Fitting a nanobody to the helical face of GlgS

A phenylalanine stands on a helix of GlgS, a glycogen synthesis protein of the Enterobacteriaceae, where two binding loops of a designed nanobody meet. Around it lie further hydrophobic side chains and several charged ones. All structures and outcomes here are computed rather than measured, so the predicted effects on binding may be mistaken.

The target sequence is MQLVGDRSFVSSRDLDFLAFSFARMRSLGRYLCTDAITGNMDEDCRARFLRHYANCYEQLQENTKKM

The starting nanobody is QVQLVESGGGLVQAGGSLRLSCAASGRTDSVIIMGWFRQAPGKEREIVGAIAASIPDAYYADSVRGRVTISRDYAQNTVYLQMNSLKPEDTAVYYCAAILPGGFRGLGALSSYAYWGQGTQVTVSS

In silico complex, binder last:
């Protein structure tokens, strides 16, 4: 059940941590459906997460090529 | 169902160190995030940090940044909270907790966590 204060708990730092963690798992071949984490986000929060996730994944792929 | 059991609490002098353990059992492969929380007497339960399920990425609250480390032993399904440079204000009951798919509402939001341990007491004397 939603509480009035729950909507403000998803911070920029939460998004950064989650985006990098999911992108890194994917870069190691362990894909998790992003719906597992975004299901309770509003559309703006979800869009920002998915964009950051894609950027992190792209960056990790660039680094893997240099290895 | 997921069962979480904390251990490692106790009495320690200020400036000391302590390592807490959170042993997980049951259907642990569905857990996406493990968090550490604490609750001092008369205060609300607050996040200490969190760790992702499959890799060693960790988040730390500002109040403990630089003094704690969260790690995982994948073979034993155990998450650790290493606390250094302990202060009397770190005195609290420490809880581990787990987020399942679909439950995330914020790392510090208690409603994100479907399962909780019983807690372990940490007391830091001056």
């Amino acid at each position: 059940m939603q509480l009035v204060g729950d909507r403000s708990f998803v911070s920029s730092r939460d998004l950064d941590f989650l985006a990098f963690s999911f992108a890194r798992m994917r870069s190691l071949g362990r894909y998790l459906c992003t719906d597992a984490i975004t299901g309770n986000m509003d559309e703006d929060c979800r869009a920002r997460f998915l964009r950051h996730y894609a950027n992190c994944y792209e960056q990790l792929q660039e680094n893997t090529k240099k290895m | 169902q997921v069962q979480l059991v904390e251990s490692g609490g106790g009495l320690v002098q200020a400036g000391g160190s302590l390592r807490l353990s959170c042993a997980a059992s049951g259907r642990t492969d569905s857990v996406i995030i493990m968090g550490w929380f604490r609750q001092a007497p008369g205060k609300e339960r607050e996040i200490v940090g969190a760790i992702a399920a499959s890799i060693p990425d960790a988040y730390y609250a500002d109040s403990v940044r630089g003094r704690v480390t969260i790690s995982r032993d994948y073979a034993q399904n155990t998450v650790y909270l290493q606390m250094n440079s302990l202060k009397p204000e770190d005195t609290a009951v420490y809880y581990c907790a787990a987020i399942l798919p679909g439950g995330f509402r914020g790392l510090g939001a208690l409603s994100s966590y479907a399962y909780w341990g019983q807690g372990t007491q940490v007391t830091v004397s001056s």

Numbering runs sequentially along each chain, without an antibody scheme. The phenylalanine is the target's F17. The binder's CDR2 loop lies along the helix from R13 to M25, while CDR3 reaches from D14 to the region around N40. Each round changes the binder and is compared with the reference, the best design so far.

Round 1 changes I to V at position 55 in CDR2, and G to N at 102 and R to F at 105 in CDR3. I55 rests on the target's S21, R24 and M25, G102 makes backbone hydrogen bonds to its A36 and N40, and R105 lies against N40. The modelled interface improves, and this design becomes the reference. V55 keeps only R24, N102 touches little, and F105 adds the target's R7. The binder's I32 and I33 also gain hydrophobic contacts, so a shift in the overall fit may be responsible.

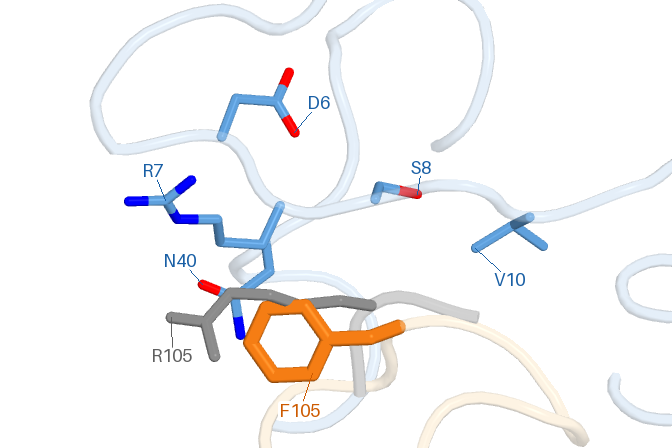
R to F at 105 near the target's R7 and N40, with the old side chain gray, the new one orange and target residues blue. Dashes in these pictures mark polar contacts in a single prediction; the discussion ignores those that don't recur across predictions.

Round 2 changes I to W at 32 in CDR1, D to A at 57 in CDR2 and F to L at 105. The old residues touch the target's F22 and L32, F17 and F20, and R7 and N40, respectively. The modelled interface deteriorates sharply, and no reliable placement emerges. Tryptophan may be too bulky, but any of the three could be responsible.

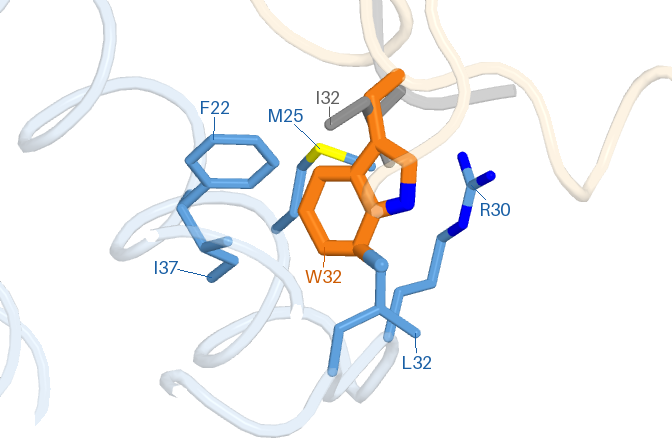
I to W at 32, with the target's F22 and L32.

Round 3 changes S to A at 30, I to R at 32 and A to V at 50. S30 and A50 only graze the target's R30 and F17, while I32 sits against F22 and L32. The modelled interface deteriorates and the binding position becomes uncertain. A charge on that hydrophobic patch is a plausible cause.

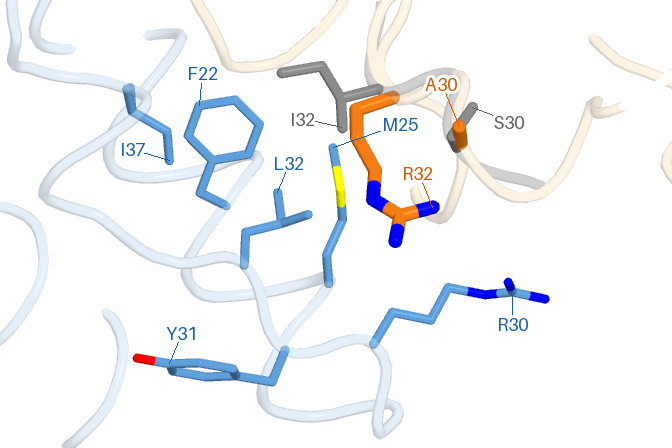
I to R at 32 and S to A at 30, near the target's F22, R30 and L32.

Round 4 changes D to T at 57, Y to F at 59 and F to I at 105. D57 touches the target's F17 and F20, Y59 its R13 and F17, and F105 its R7 and N40. The modelled interface holds level, so the reference stays. T57 adds S21, I105 trades R7 for F9, and the binder's I32 loses its packing. F59 keeps tyrosine's partners, suggesting that the ring matters more than the hydroxyl.

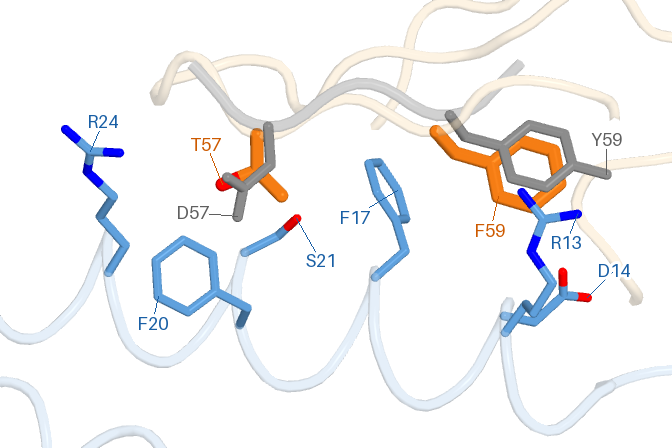
D to T at 57 and Y to F at 59, along the target's R13, F17, F20 and S21.

Round 5 changes D to E at 29, Y to E at 59 and G to T at 106. D29 has a backbone hydrogen bond with the target's R30, Y59 covers R13 and F17, and G106 brushes V10 and D14. There is a large deterioration in the modelled interface, with no dependable pose. Glutamate could pair with R13 but probably makes a poor cover for F17.

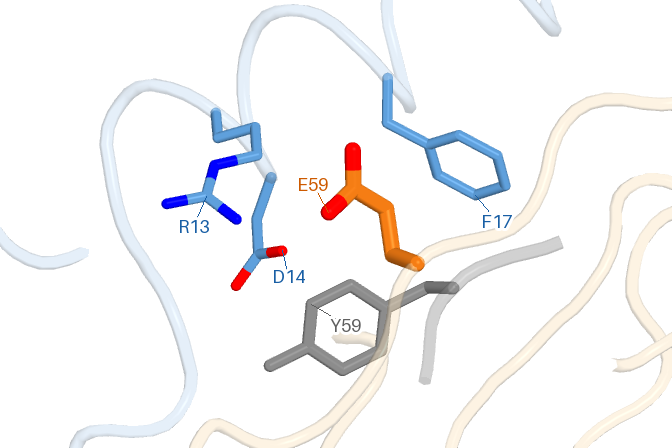
Y to E at 59, beside the target's R13, D14 and F17.

Round 6 changes I to T at 32, Y to G at 59 and G to Y at 103. I32 and Y59 contact the target's F22 and F17, among others, and G103 skims A36, I37 and N40. The modelled interface deteriorates, leaving the pose unresolved. Lost hydrophobic surface or crowding in CDR3 could explain this.

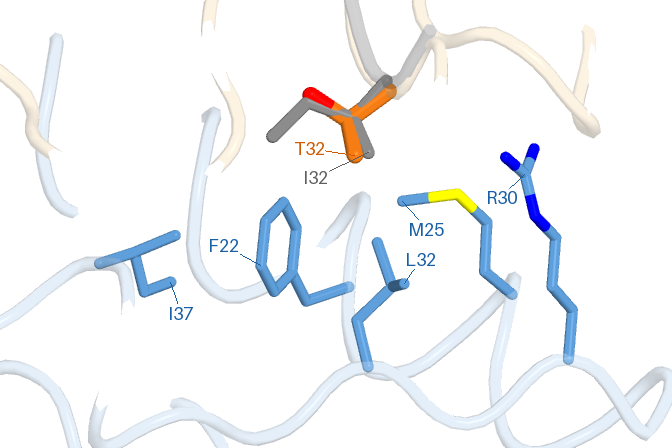
I to T at 32, near the target's F22 and L32.

Round 7 changes S to D at 30, N to W at 102 and L to I at 107. S30 and N102 make only glancing contacts, whereas L107 lies on the target's D14 and F17 and bonds to D14 through the backbone. Again the modelled interface deteriorates, without a trustworthy placement. Tryptophan's bulk or isoleucine's branching near the backbone may distort CDR3.

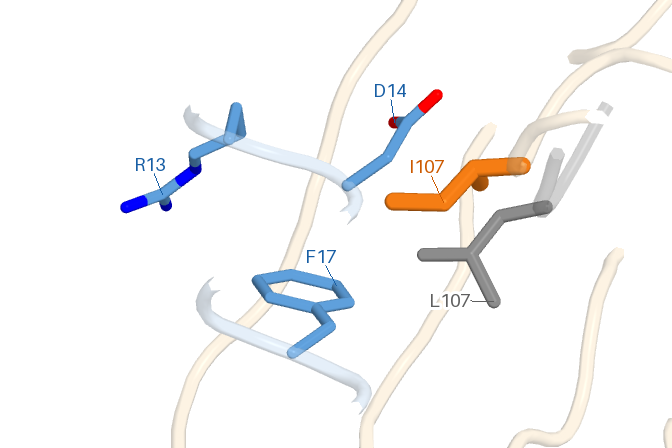
L to I at 107, by the target's D14 and F17.

Round 8 changes D to Y at 29, Y to D at 59 and L to R at 107. D29 bonds to the target's R30, and Y59 and L107 share its F17. The modelled interface deteriorates severely and no clear pose is found. Surrounding F17 with charges probably costs more than pairing with R13 or D14 could repay.

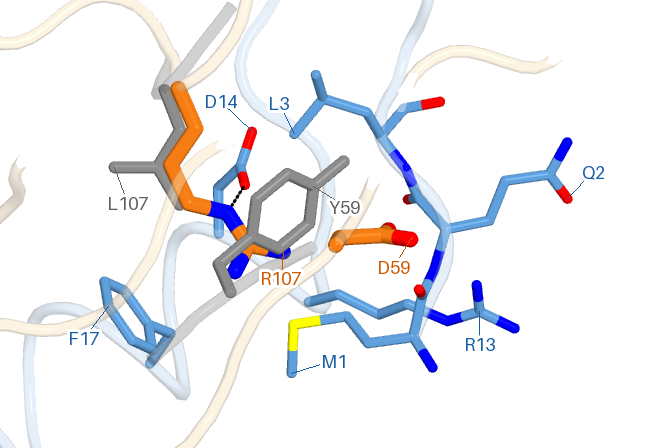
L to R at 107 and Y to D at 59, around the target's R13, D14 and F17.

Round 9 changes only A to T at 58, a residue that just reaches the target's F17. The modelled interface is essentially unchanged, and alanine stays. Threonine makes the same faint contact, so the extra atoms apparently find little to do.

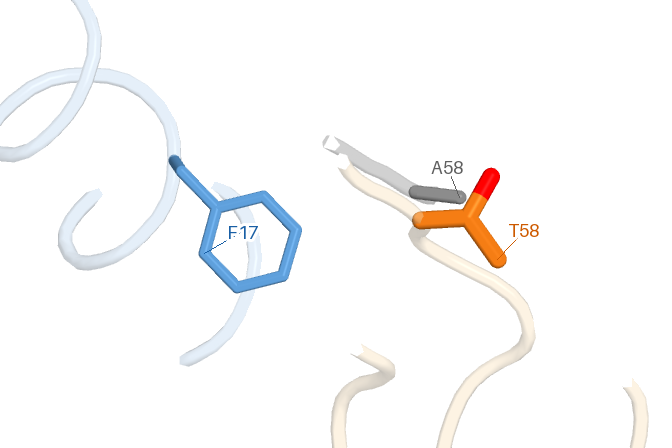
A to T at 58, near the target's F17.

Round 10 changes only A to M at 52 in CDR2, where alanine grazes the target's F17 and S21. The modelled interface improves, giving a new reference. Methionine fits against F17, S21, F22 and M25, and its long, flexible, nonpolar side chain likely fills space that alanine leaves empty. Neighbouring binder residues gain hydrogen bonds, although I32, I33 and F104 lose some packing.

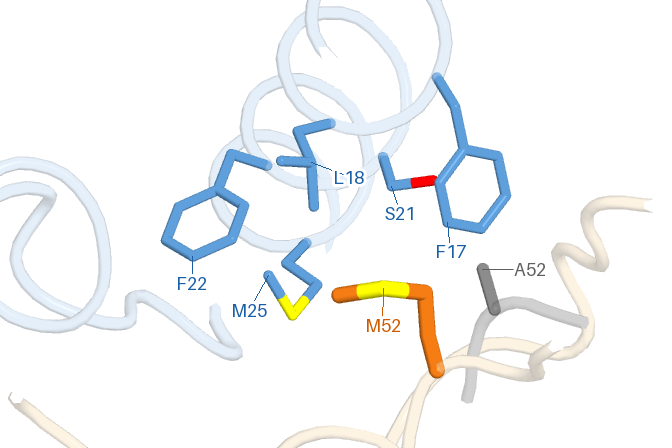
A to M at 52, among the target's F17, L18, S21, F22 and M25.

Round 11 changes only F to K at 104 in CDR3. The ring nestles among the target's V10, L18, I37 and M41, with a backbone hydrogen bond to N40. The modelled interface deteriorates drastically, and the binder has no convincing placement. This nonpolar pocket probably needs a hydrophobic filling and offers lysine's charge no partner.

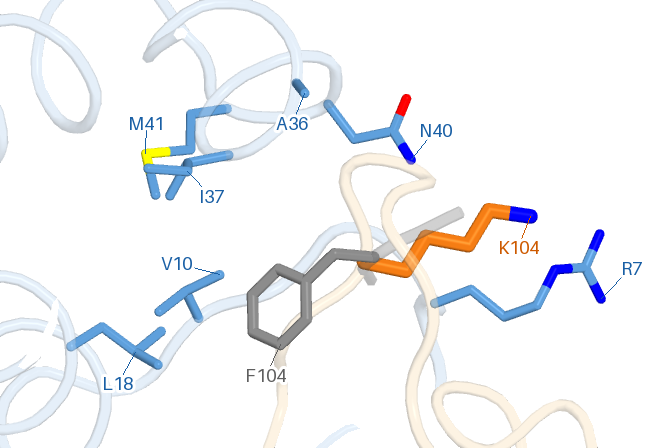
F to K at 104, amid the target's V10, L18, I37 and M41.

Round 12 changes D to S at 29, S to L at 54 and D to L at 57. D29 now has no stable contact, and S54 has a backbone bond to the target's R30. D57 touches F17, hydrogen-bonds to S21 and forms a salt bridge with R24. The modelled interface improves, and all three changes enter the reference. S29 stays disengaged, L54 keeps the bond and adds M25, and L57 lies along F20, S21 and R24. The added nonpolar contact may outweigh the lost salt bridge.

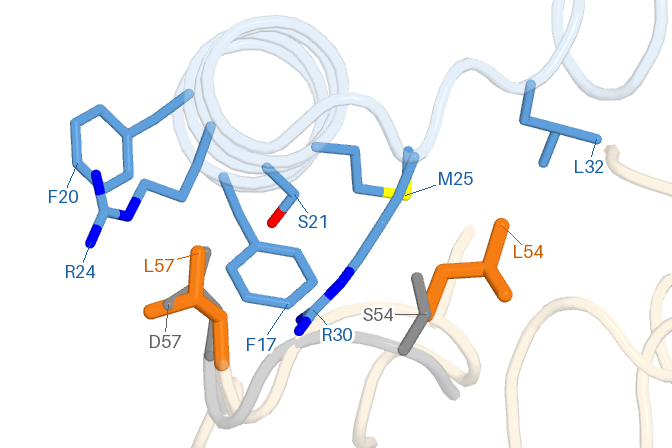
D to L at 57 and S to L at 54, along the target's F20, S21, R24 and M25.

Round 13 changes only F to Y at 105, which leans on the target's N40. The result is a deterioration in the modelled interface. Tyrosine keeps that contact and even hydrogen-bonds to N40, so the contacts do not explain the loss.

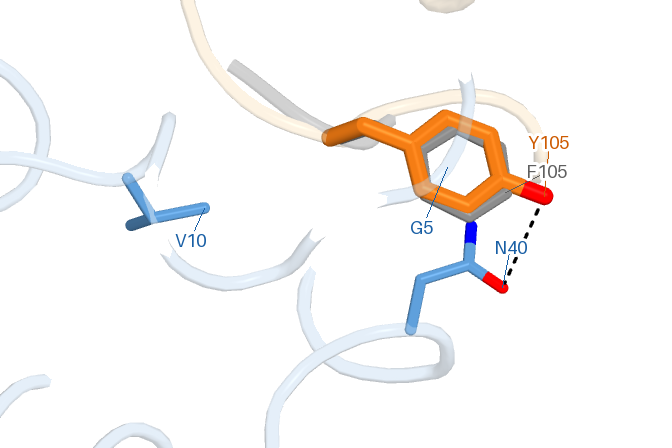
F to Y at 105, next to the target's N40.

Round 14 changes V to I at 55, N to G at 102 and F to R at 105, reversing round 1. V55 touches the target's R24 and M25, N102 now has backbone bonds to A36 and N40, and F105 touches N40. The modelled interface improves, and the restored residues join the reference. I55 regains S21, positions 102 and 105 keep their partners, and the binder's I32 reaches A36. The value of this trio evidently depends on its surroundings, perhaps on the reshaped CDR2.

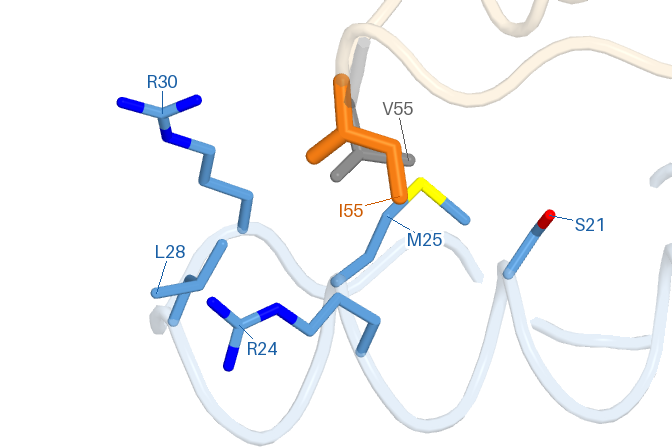
V to I at 55, against the target's S21, R24 and M25.

Round 15 changes I to V at 55, A to E at 58 and S to F at 111. I55 spans the target's S21, R24 and M25, A58 grazes F17, and S111 has no lasting contact. The modelled interface deteriorates. F111 reaches F9 and E58 remains marginal, but V55 loses S21 and the binder's M52 loses F22. Looser packing along the helix may be the cause.

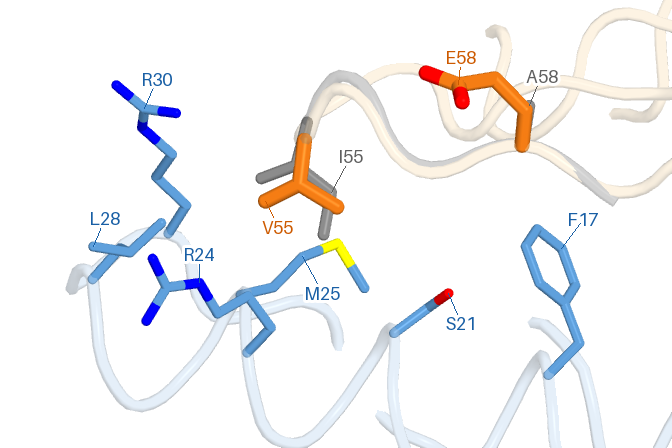
I to V at 55 and A to E at 58, near the target's F17, S21, R24 and M25.

Round 16 changes only L to N at 57, which lies on the target's F20, S21 and R24. The modelled interface stays much the same, and leucine is kept. Asparagine exchanges the packing for a hydrogen bond to S21, apparently an even trade.

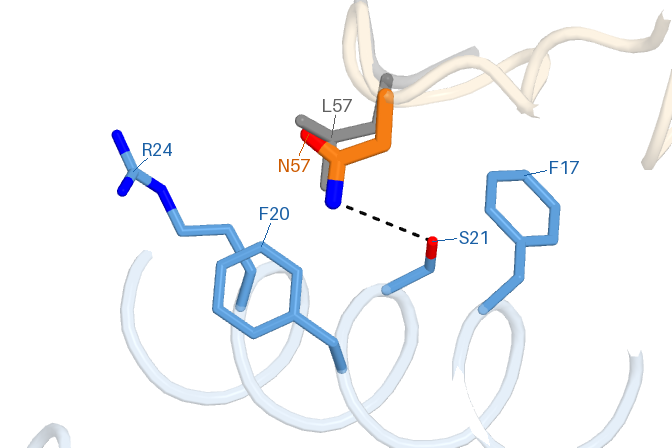
L to N at 57, by the target's F20, S21 and R24.

Round 17 changes only R to G at 105, where arginine rests against the target's N40. The modelled interface deteriorates greatly. Glycine merely brushes S8, F9 and V10, and the binder's I32 leaves A36. Removing the side chain likely both uncovers N40 and loosens the loop.

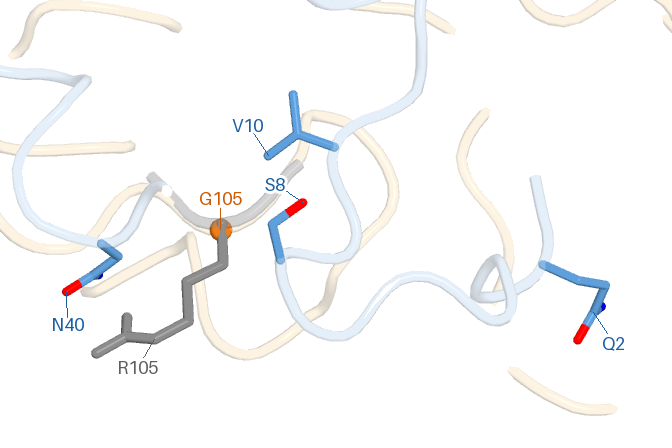
R to G at 105, near the target's S8, V10 and N40.

Round 18 changes A to V at 58, Y to F at 59 and L to I at 107. All three old residues border the target's F17, with Y59 also on R13 and L107 on D14. The modelled interface deteriorates steeply, with no credible pose. Since F59 is tolerated in round 4 and I107 also features in the setback of round 7, suspicion falls on isoleucine, though it is never tested alone.

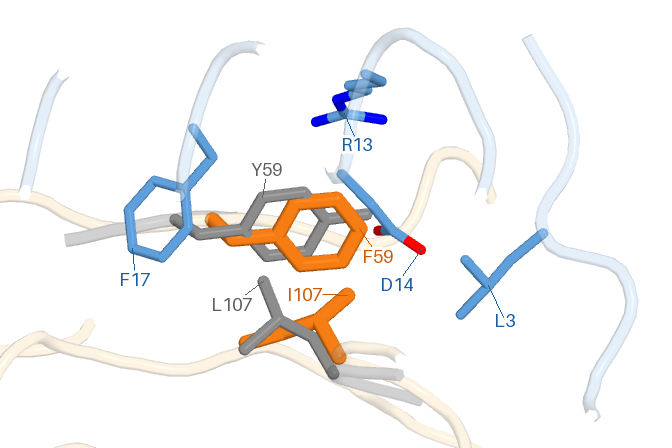
L to I at 107 and Y to F at 59, around the target's R13, D14 and F17.

The best design is the reference from round 14. Its modelled interface is confidently placed and greatly improved over the start, from which it differs by S29, M52, L54 and L57.

Its sequence is QVQLVESGGGLVQAGGSLRLSCAASGRTSSVIIMGWFRQAPGKEREIVGAIMALIPLAYYADSVRGRVTISRDYAQNTVYLQMNSLKPEDTAVYYCAAILPGGFRGLGALSSYAYWGQGTQVTVSS

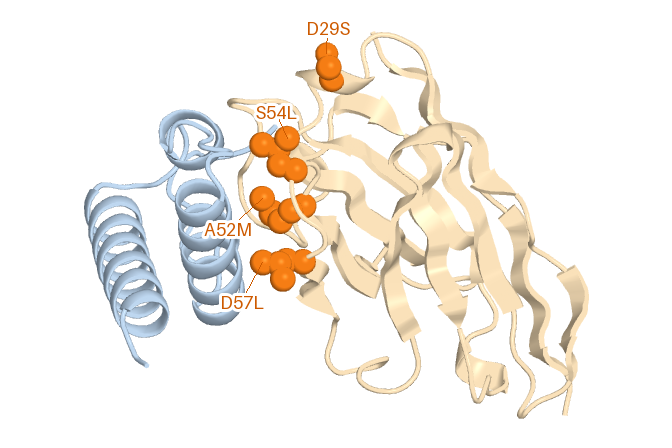
The final complex, with the target pale blue, the binder pale orange and side chains that differ from the start as orange spheres.

The predictions favor a binder that covers this target's hydrophobic surfaces with well-fitted nonpolar side chains. Single changes give the clearest support for phenylalanine at 104 in the pocket of V10, L18, I37 and M41, methionine at 52 against the helix from F17 to M25, and a substantial side chain at 105 beside N40. Combined changes suggest keeping an aromatic ring at 59 and leucine at 107 around F17, isoleucine at 32, and aliphatic residues at 54 and 55 over M25. Position 57 accepts leucine or asparagine.

Polar contacts frame this core in the model, with backbone hydrogen bonds to the target's R13, D14, R30, A36 and N40 and a salt bridge from the binder's D62 to R13. The predictions argue against lysine at 104, glycine or tyrosine at 105 and, less certainly, charged replacements at 32, 59 and 107.